Interviewer: A phenylalanine sits where a strand runs alongside a helix in our target, a nuclear transport factor 2 family protein. The binder is a nanobody, numbered sequentially rather than by an antibody scheme.

Target: MNTTVEQILMHHLIAFGDNNLDEILKDYTPESVIMTPNGTVKGLTEIQGFFEDFFEAIPTGSAFSMQQKIIEGNVAYIAWASKSNSVEIPMGTDTFVFEGDKIQYHTVADYRL

Starting nanobody: QVQLQESGGGLVQPGGSLRLSCAASGFTVRDAWMSWVRQAPGEGREWVSDISPGTGDTFYADSVKGRFTIARDNVKNTLYLLMDSLKSDDTAVYYCARMDINEIYDFGDIYGHWGQGTQVTVSS

Modelled complex:
């Protein structure tokens, strides 16, 4: 198991839980791509906007539950649920593909009630 | 009902060693992702180490690799962090944490349960 993958994932998840955008962006490069059901997000400015929108939906203090964490080689997968005052997400999933010490590709999908 | 209680912290000189313990109740440590996470004064939380459920595969942050060892005792239901070659940069409160899997009712961050923490201070 590549411990670099686990370190980046855990850094990313802790930074996300803290709504710490500056730390989140350290896990990406200008070449990183987030793929969503609504299209792609590429580059650090666009990735910043993606997370800012997500923090509006799920601010600090929202309910959150990790449902799965799987690491295979240079790929990580998570499944989760969340609920805030504005949205309920009974299932969200992310897949991260790492290159070196950075996230190169990141897929994300969630179902919102 | 789920409880995590850390112990074993203290003051130690650089190069010294400590063993942290995390006594768990209300669940079986073998069945969960268990982590050590630390927080230095004025800093964000820093992940230190994980151990996977079942197989017990271990993972370490680069900053502690080769110096720290995570272990679990399934008979005593206890998680350990063995820390060797301690440096001043290791000074922090160390938390034992469980990643809740299929436990939707807990509100919080990515870890559903945390201990109270144990202080480790490395100074000459």
């Amino acid at each position: 198991m590549n411990t670099t993958v686990e370190q980046i994932l855990m850094h990313h998840l802790i930074a996300f839980g803290d709504n710490n955008l500056d730390e989140i962006l350290k896990d990406y490069t200008p070449e990183s791509v987030i793929m969503t059901p609504n299209g792609t997000v590429k580059g650090l400015t666009e990735i910043q906007g993606f997370f800012e929108d997500f923090f509006e939906a799920i601010p600090t203090g929202s309910a959150f539950s990790m449902q799965q964490k799987i690491i295979e080689g240079n790929v990580a997968y998570i499944a989760w649920a969340s609920k805030s005052n504005s949205v309920e997400i009974p299932m969200g999933t992310d897949t991260f593909v790492f290159e070196g010490d950075k996230i190169q590709y990141h897929t994300v999908a969630d179902y919102r009630l | 009902q789920v409880q995590l209680q850390e112990s074993g912290g203290g003051l130690v000189q650089p190069g010294g060693s400590l063993r942290l313990s995390c006594a768990a109740s209300g669940f079986t440590v073998r069945d969960a992702w268990m982590s050590w996470v630390r927080q230095a004064p004025g800093e964000g939380r820093e992940w230190v180490s994980d151990i996977s459920p079942g197989t017990g595969d271990t993972f370490y942050a680069d900053s502690v690799k080769g110096r720290f060892t995570i272990a679990r005792d399934n008979v005593k239901n206890t998680l350990y962090l063995l820390m060797d070659s301690l440096k001043s940069d290791d000074t922090a409160v160390y938390y034992c944490a469980r990643m809740d899997i299929n436990e939707i009712y807990d509100f919080g961050d990515i870890y559903g349960h945390w201990g109270q923490g144990t202080q480790v201070t490395v100074s000459s």

How do they meet?

Designer: The structures and outcomes here are all computational estimates, not measurements. Binder framework residues R45 and W47 lie against the target's helix, while CDR3 reaches both the helix and the strand carrying that phenylalanine, F64.

Interviewer: Binder Y111 rests on target M10. What does Y111N do?

Designer: It is predicted to be harmful. No reliable pose emerges, though a small polar amide seems a poor partner for methionine.

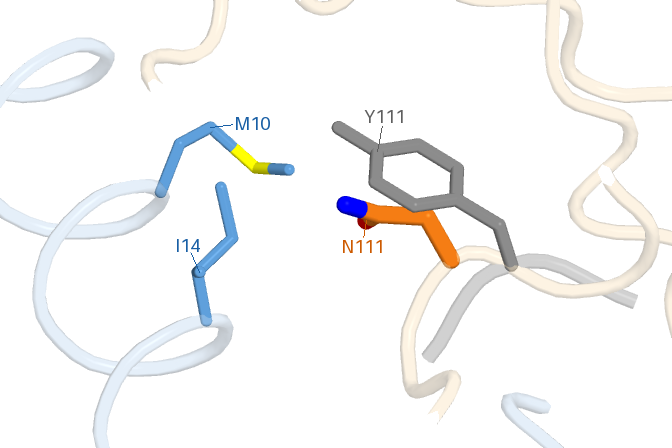
Y111N near target M10 and I14, with the old side chain gray, the new one orange and target residues blue. The close-ups each come from a single predicted structure, whose polar contacts are dashed; some don't hold up in repeat predictions, and the text doesn't count them.

Interviewer: In CDR3, D100, F107 and G108 only graze target M66, A63 and S62, respectively. What about D100G, F107I and G108H?

Designer: This mutant is predicted to bind far more tightly and becomes the working design. I107 nestles against target F16 and F64 and pairs backbones with S62, while H108 hydrogen-bonds to target D18. Glycine may help the loop bend into place, but the three contributions cannot be separated.

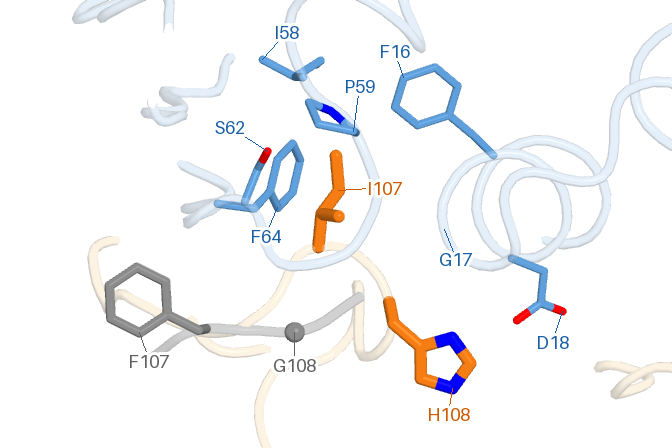
F107I and G108H near target F16, D18, S62 and F64, with the old binder overlaid on the new pose.

Interviewer: Binder M99 touches target K69, N102 pairs backbones with M66, and I107 meets F16 and F64. How do M99E, N102F and I107H fare?

Designer: They are predicted to be very harmful. E99 gains a salt bridge to target K69, but the backbone bond at 102 and the packing at 107 disappear, probably outweighing it.

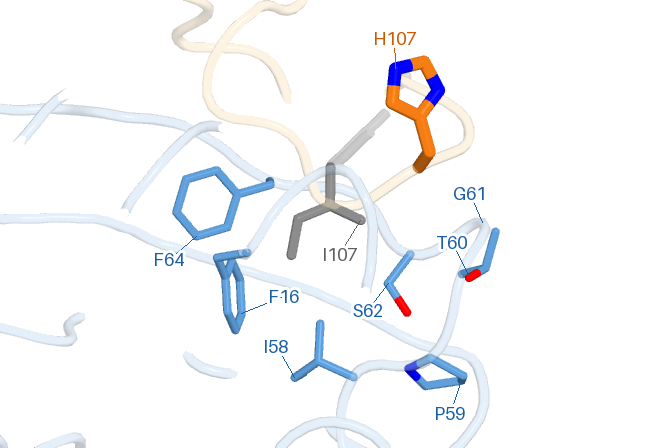
I107H beside target F16, S62 and F64.

Interviewer: Take D50K, M99L and G100V. In CDR2, D50 forms a salt bridge with target K69 near E6; binder M99 also touches K69, and G100 skims M66.

Designer: Much weaker binding is predicted, without a trustworthy pose. Lysine could repel target K69, and valine could restrict the loop, but both explanations are guesses.

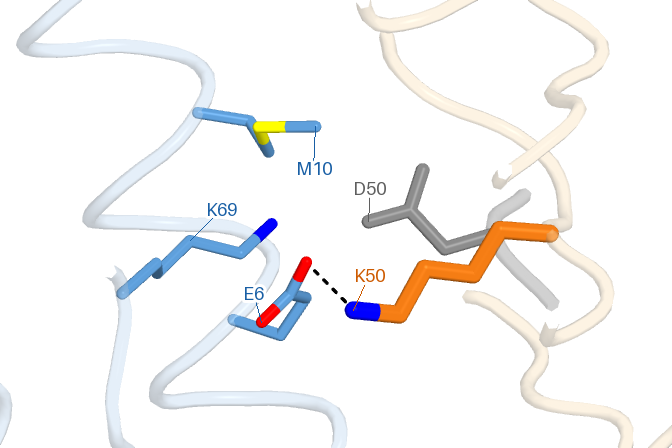
D50K among target E6, M10 and K69.

Interviewer: And D106Y alone, where the binder's aspartate lies against G61 in a target loop?

Designer: That is predicted to be very harmful. Tyrosine still meets G61, but binder H108 trades its bond to target D18 for a backbone bond to G17, and some packing on I14 and F64 goes. The bulky ring may displace its neighbours.

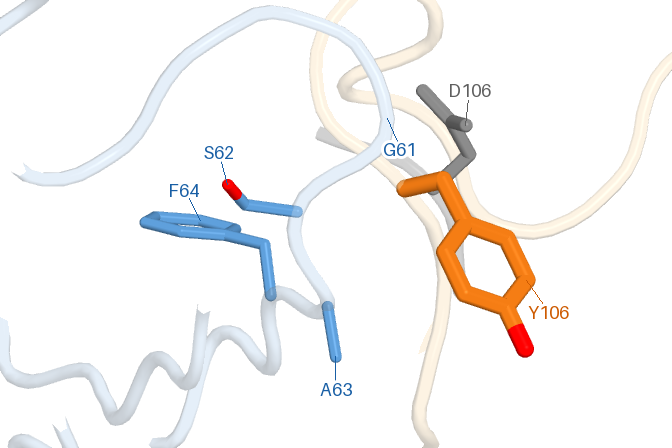
D106Y alongside target G61 through F64.

Interviewer: Binder F59 contacts target E6, G100 brushes M66, and E103 has a backbone hydrogen bond with S65. What follows from F59Y, G100N and E103Y?

Designer: The mutant is predicted to bind much more weakly. Y59 adds target N2, N100 bonds to F64 and M66, and Y103 reaches A81. However, binder N102 and Y105 lose their backbone bonds to that strand, suggesting the new contacts are poor replacements.

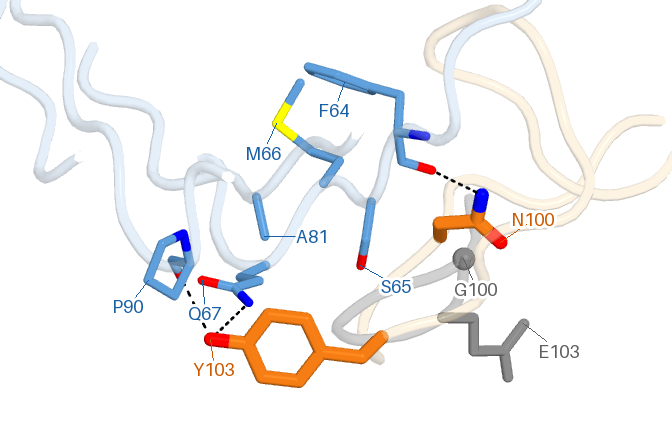
E103Y and G100N near target F64, M66 and A81, with the old binder overlaid on the new pose.

Interviewer: Binder I104 makes only glancing contact with target A63, F64 and S65. What happens with I104W?

Designer: It is predicted to be helpful, and it joins the working design. Tryptophan covers those three residues plus target A81, S82 and K83. Its broad ring plausibly spans two strands where isoleucine falls short.

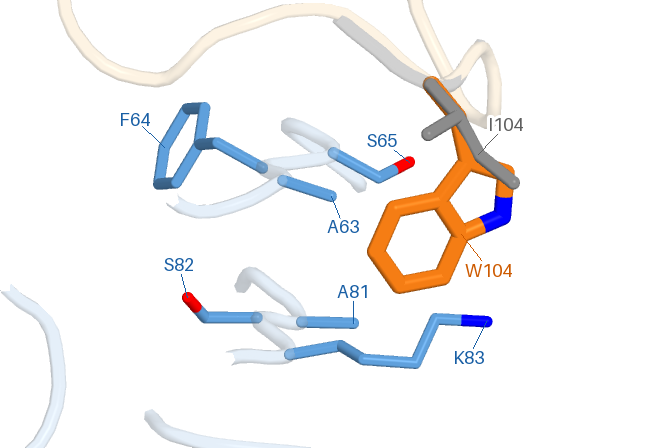
I104W with target A63 through S65 and A81 through K83.

Interviewer: Back in CDR2, F59 leans on target E6. What about F59L?

Designer: The prediction is weaker binding. Leucine adds target M1 and T3, but binder W33 and D50 both let go of target K69. The aromatic ring may help position this side of the nanobody.

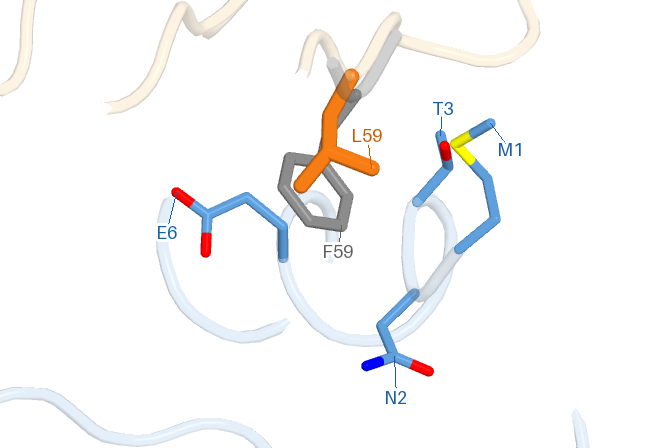
F59L near target M1, T3 and E6.

Interviewer: Binder Y105 both lies against target F64 and pairs with its backbone. How does Y105A do?

Designer: It is predicted to be very harmful. The backbone bond survives while the packing vanishes, so the large side chain appears important, perhaps also for bracing the loop.

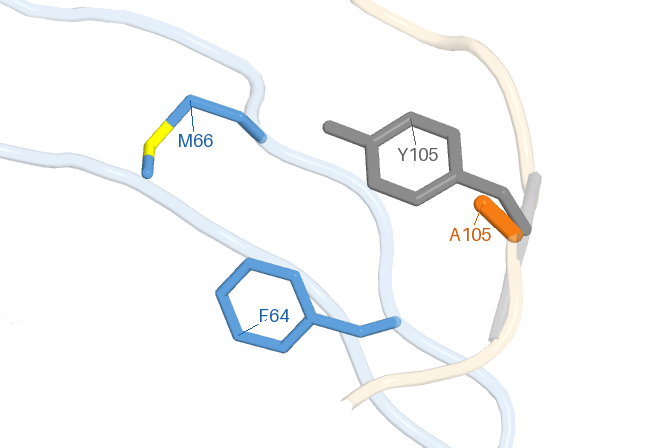
Y105A beside target F64 and M66.

Interviewer: Consider I101L, D106H and H108N. Binder I101 touches target M66 and Q67, D106 meets G61, and H108 bonds to D18.

Designer: Together they are predicted to weaken binding greatly. L101 keeps only M66, while H106 and N108 both bond to the backbone of target G61. Losing the D18 link may loosen the loop from the helix, though no single substitution can be blamed.

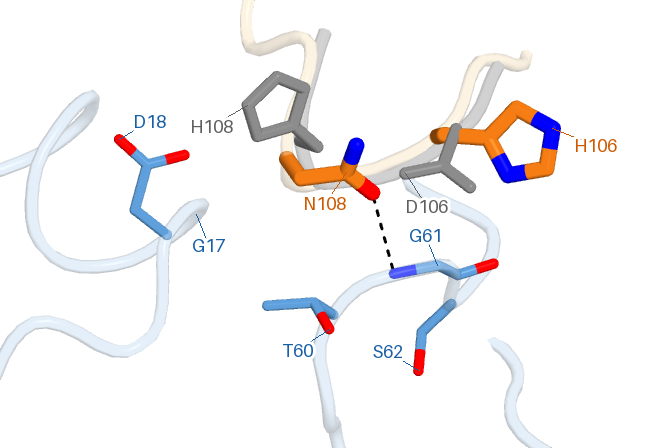
H108N and D106H near target D18 and G61.

Interviewer: What of I101P, Y105F and Y111F? The old side chains rest on target M66 and Q67, on F64, and on M10, respectively.

Designer: This combination is predicted to be harmful. F111 adds target L13 and I14, but P101 leaves M66, F105 stops packing against F64, and binder N102 loses its backbone bond. Proline may distort the loop's approach to the strand.

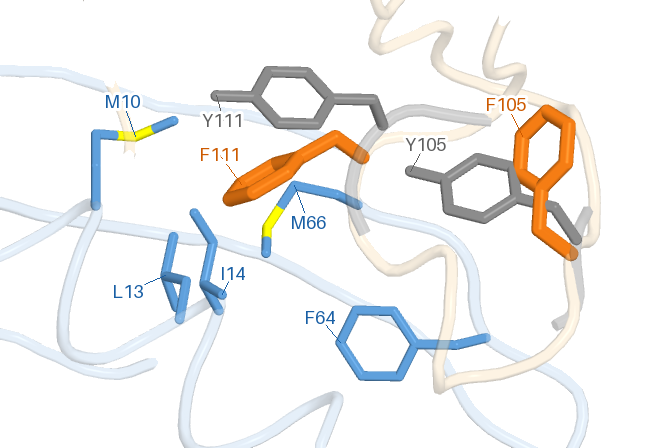
Y105F and Y111F with target M10, L13, I14 and F64.

Interviewer: Binder I110 sits against L13, I14 and G17 on the target helix. Does I110L matter?

Designer: That mutant is predicted to bind more weakly. Leucine keeps L13 and I14 but misses G17, so isoleucine's branching probably fits this surface better.

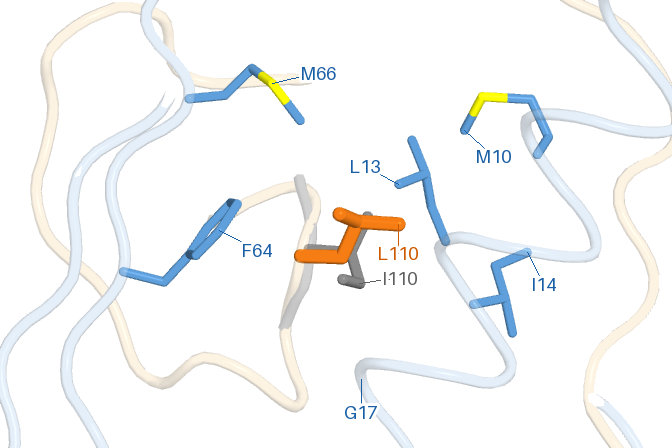
I110L near target L13, I14 and G17.

Interviewer: Binder G100 grazes target M66, W104 spans two strands, and D106 touches G61. What do G100D, W104I and D106T give?

Designer: They are predicted to be very harmful. T106 bonds to target F64, but I104 hardly reaches the target, and binder I107 loses F16 and its S62 backbone bond. Weakening two hydrophobic anchors is a likely cause.

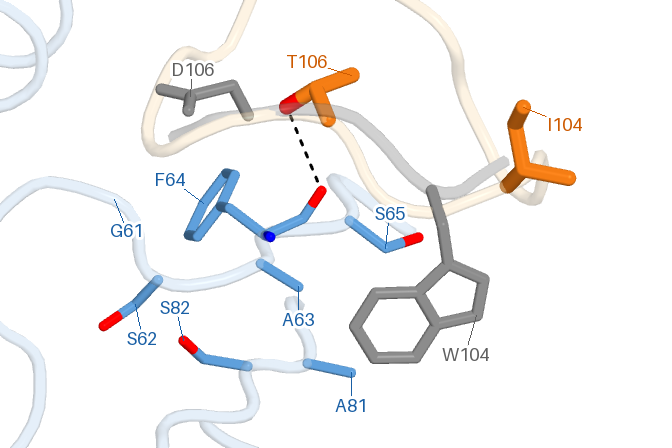
W104I and D106T near target G61, F64 and A81.

Interviewer: And M99W, where the binder's methionine contacts target K69?

Designer: It is predicted to bind more weakly. Tryptophan adds target M10, L13 and M66, while binder D50 loses its packing against E6. The contacts don't readily explain this result.

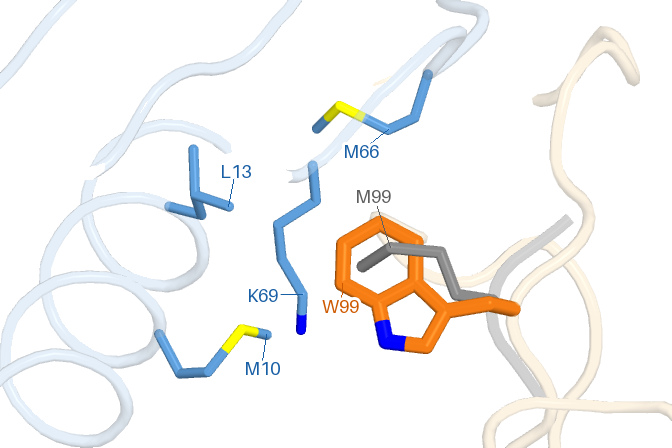
M99W among target M10, L13, M66 and K69.

Interviewer: Binder E103 bonds to target S65, W104 covers both strands, and Y105 holds F64. How about E103K, W104I and Y105F?

Designer: Binding is predicted to be far weaker. The pose shifts, I104 has no stable partner, and K103 and F105 merely brush the strand. This stretch of CDR3 seems to lose its grip as a unit.

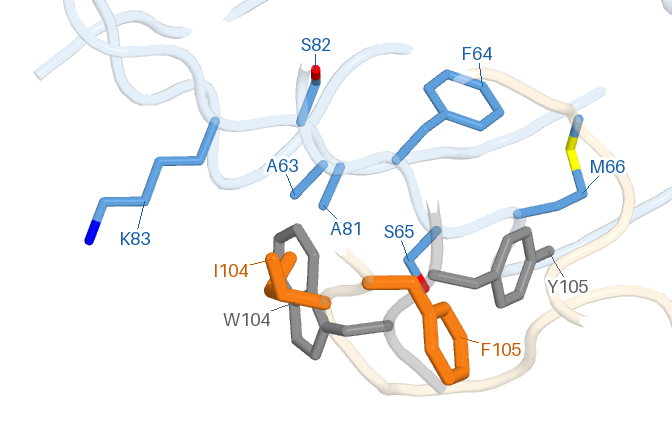
W104I and Y105F near target F64, S65 and K83.

Interviewer: In CDR1, W33 touches target K69, while binder Y105 and I107 both meet F64. What comes of W33H, Y105G and I107N?

Designer: The set is predicted to be very harmful. H33 contacts target M66 instead, and G105 and N107 only skim the loop around G61. Stripping out hydrophobic side chains probably releases CDR3 from the strand.

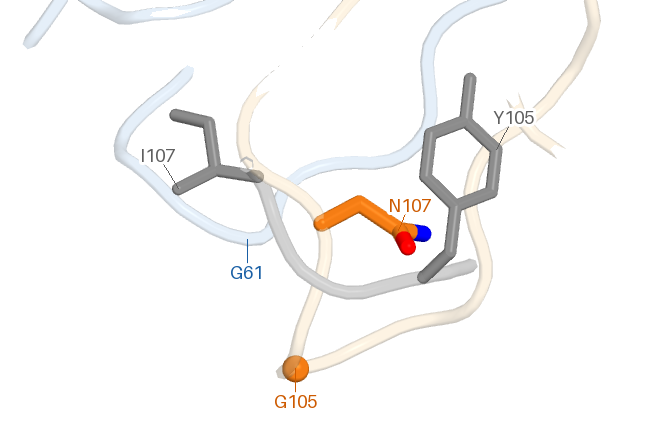
I107N and Y105G near target G61, with the old binder overlaid on the new pose.

Interviewer: Suppose G100S, beside target M66, accompanies W104I and Y105F, whose old rings both touch F64.

Designer: That mutant is predicted to bind more weakly. S100 still grazes M66, I104 retains only target A63, and F105 keeps just its backbone bond. Gains elsewhere, including target I58, apparently fail to offset the lost aromatic packing.

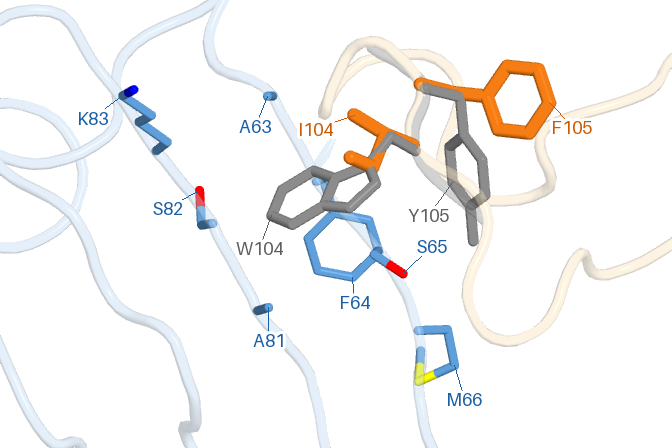
W104I and Y105F beside target A63, F64 and M66.

Interviewer: Binder F59, E103 and D106 meet target E6, S65 and G61, respectively. What about F59Y, E103M and D106L?

Designer: They are predicted to be very harmful. Each keeps its partner, but binder H108 loses its bond to target D18, and D50 its packing against E6. An indirect disturbance is plausible, though it hardly explains so large a drop.

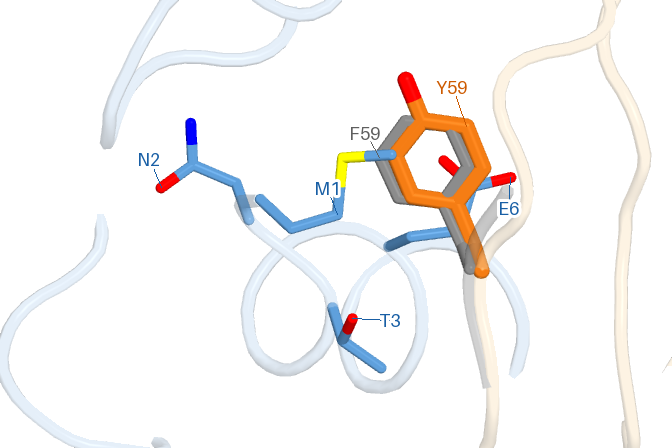
F59Y near target M1, N2, T3 and E6.

Interviewer: Returning to binder Y111 on target M10, what does Y111T do?

Designer: It is predicted to be harmful. Threonine still touches M10, and binder I110 regains target F64. As with asparagine, a smaller side chain may cover the methionine less well.

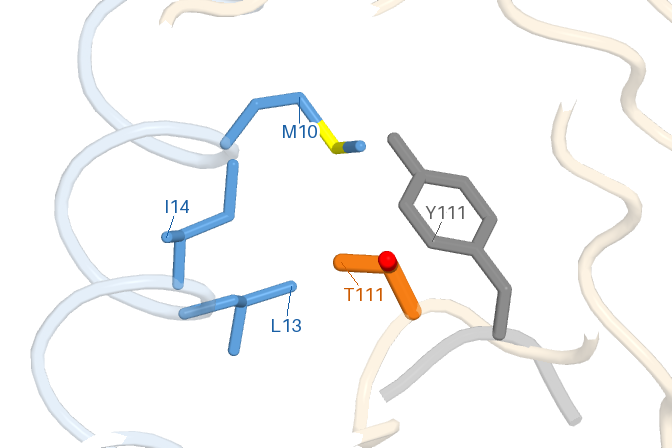
Y111T beside target M10, L13 and I14.

Interviewer: Which design ranks highest overall?

Designer: The working design carrying D100G, I104W, F107I and G108H. It is predicted to bind far more tightly than the start, with a confidently modelled interface.

Its sequence: QVQLQESGGGLVQPGGSLRLSCAASGFTVRDAWMSWVRQAPGEGREWVSDISPGTGDTFYADSVKGRFTIARDNVKNTLYLLMDSLKSDDTAVYYCARMGINEWYDIHDIYGHWGQGTQVTVSS

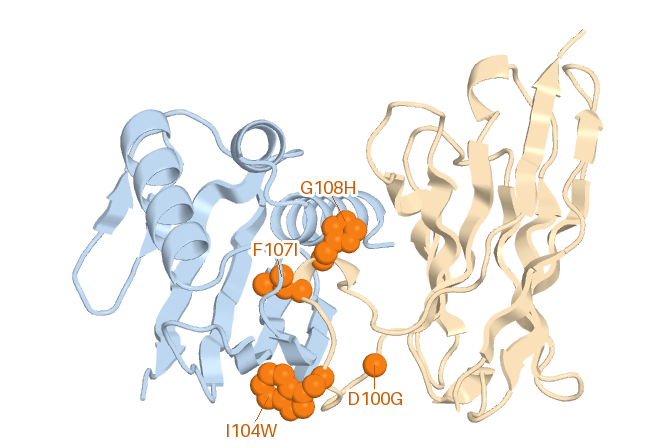
The whole complex, with the target pale blue, the binder pale orange and side chains differing from the start as orange spheres.

Interviewer: So what does this target want from a binder?

Designer: The predictions favor a CDR3 whose backbone at 102, 105 and 107 pairs with target M66, F64 and S62. Around it they favor a broad tryptophan at binder 104, tyrosine at 105 against F64, and a branched hydrophobe at 107 against F16 and F64. Glycine at 100 and histidine at 108, bonding to target D18, belong to that arrangement, though their benefit is inseparable from that of I107.

On the target helix, they favor binder I110 against L13, I14 and G17, and Y111 over M10. They also lean toward keeping binder F59, M99, D106 and the salt bridge from D50 to target K69. They disfavor shrinking the binder's aromatics at 104, 105 and 111, adding bulky rings at 99 or 106, and gaining contacts at the expense of the existing backbone pairing.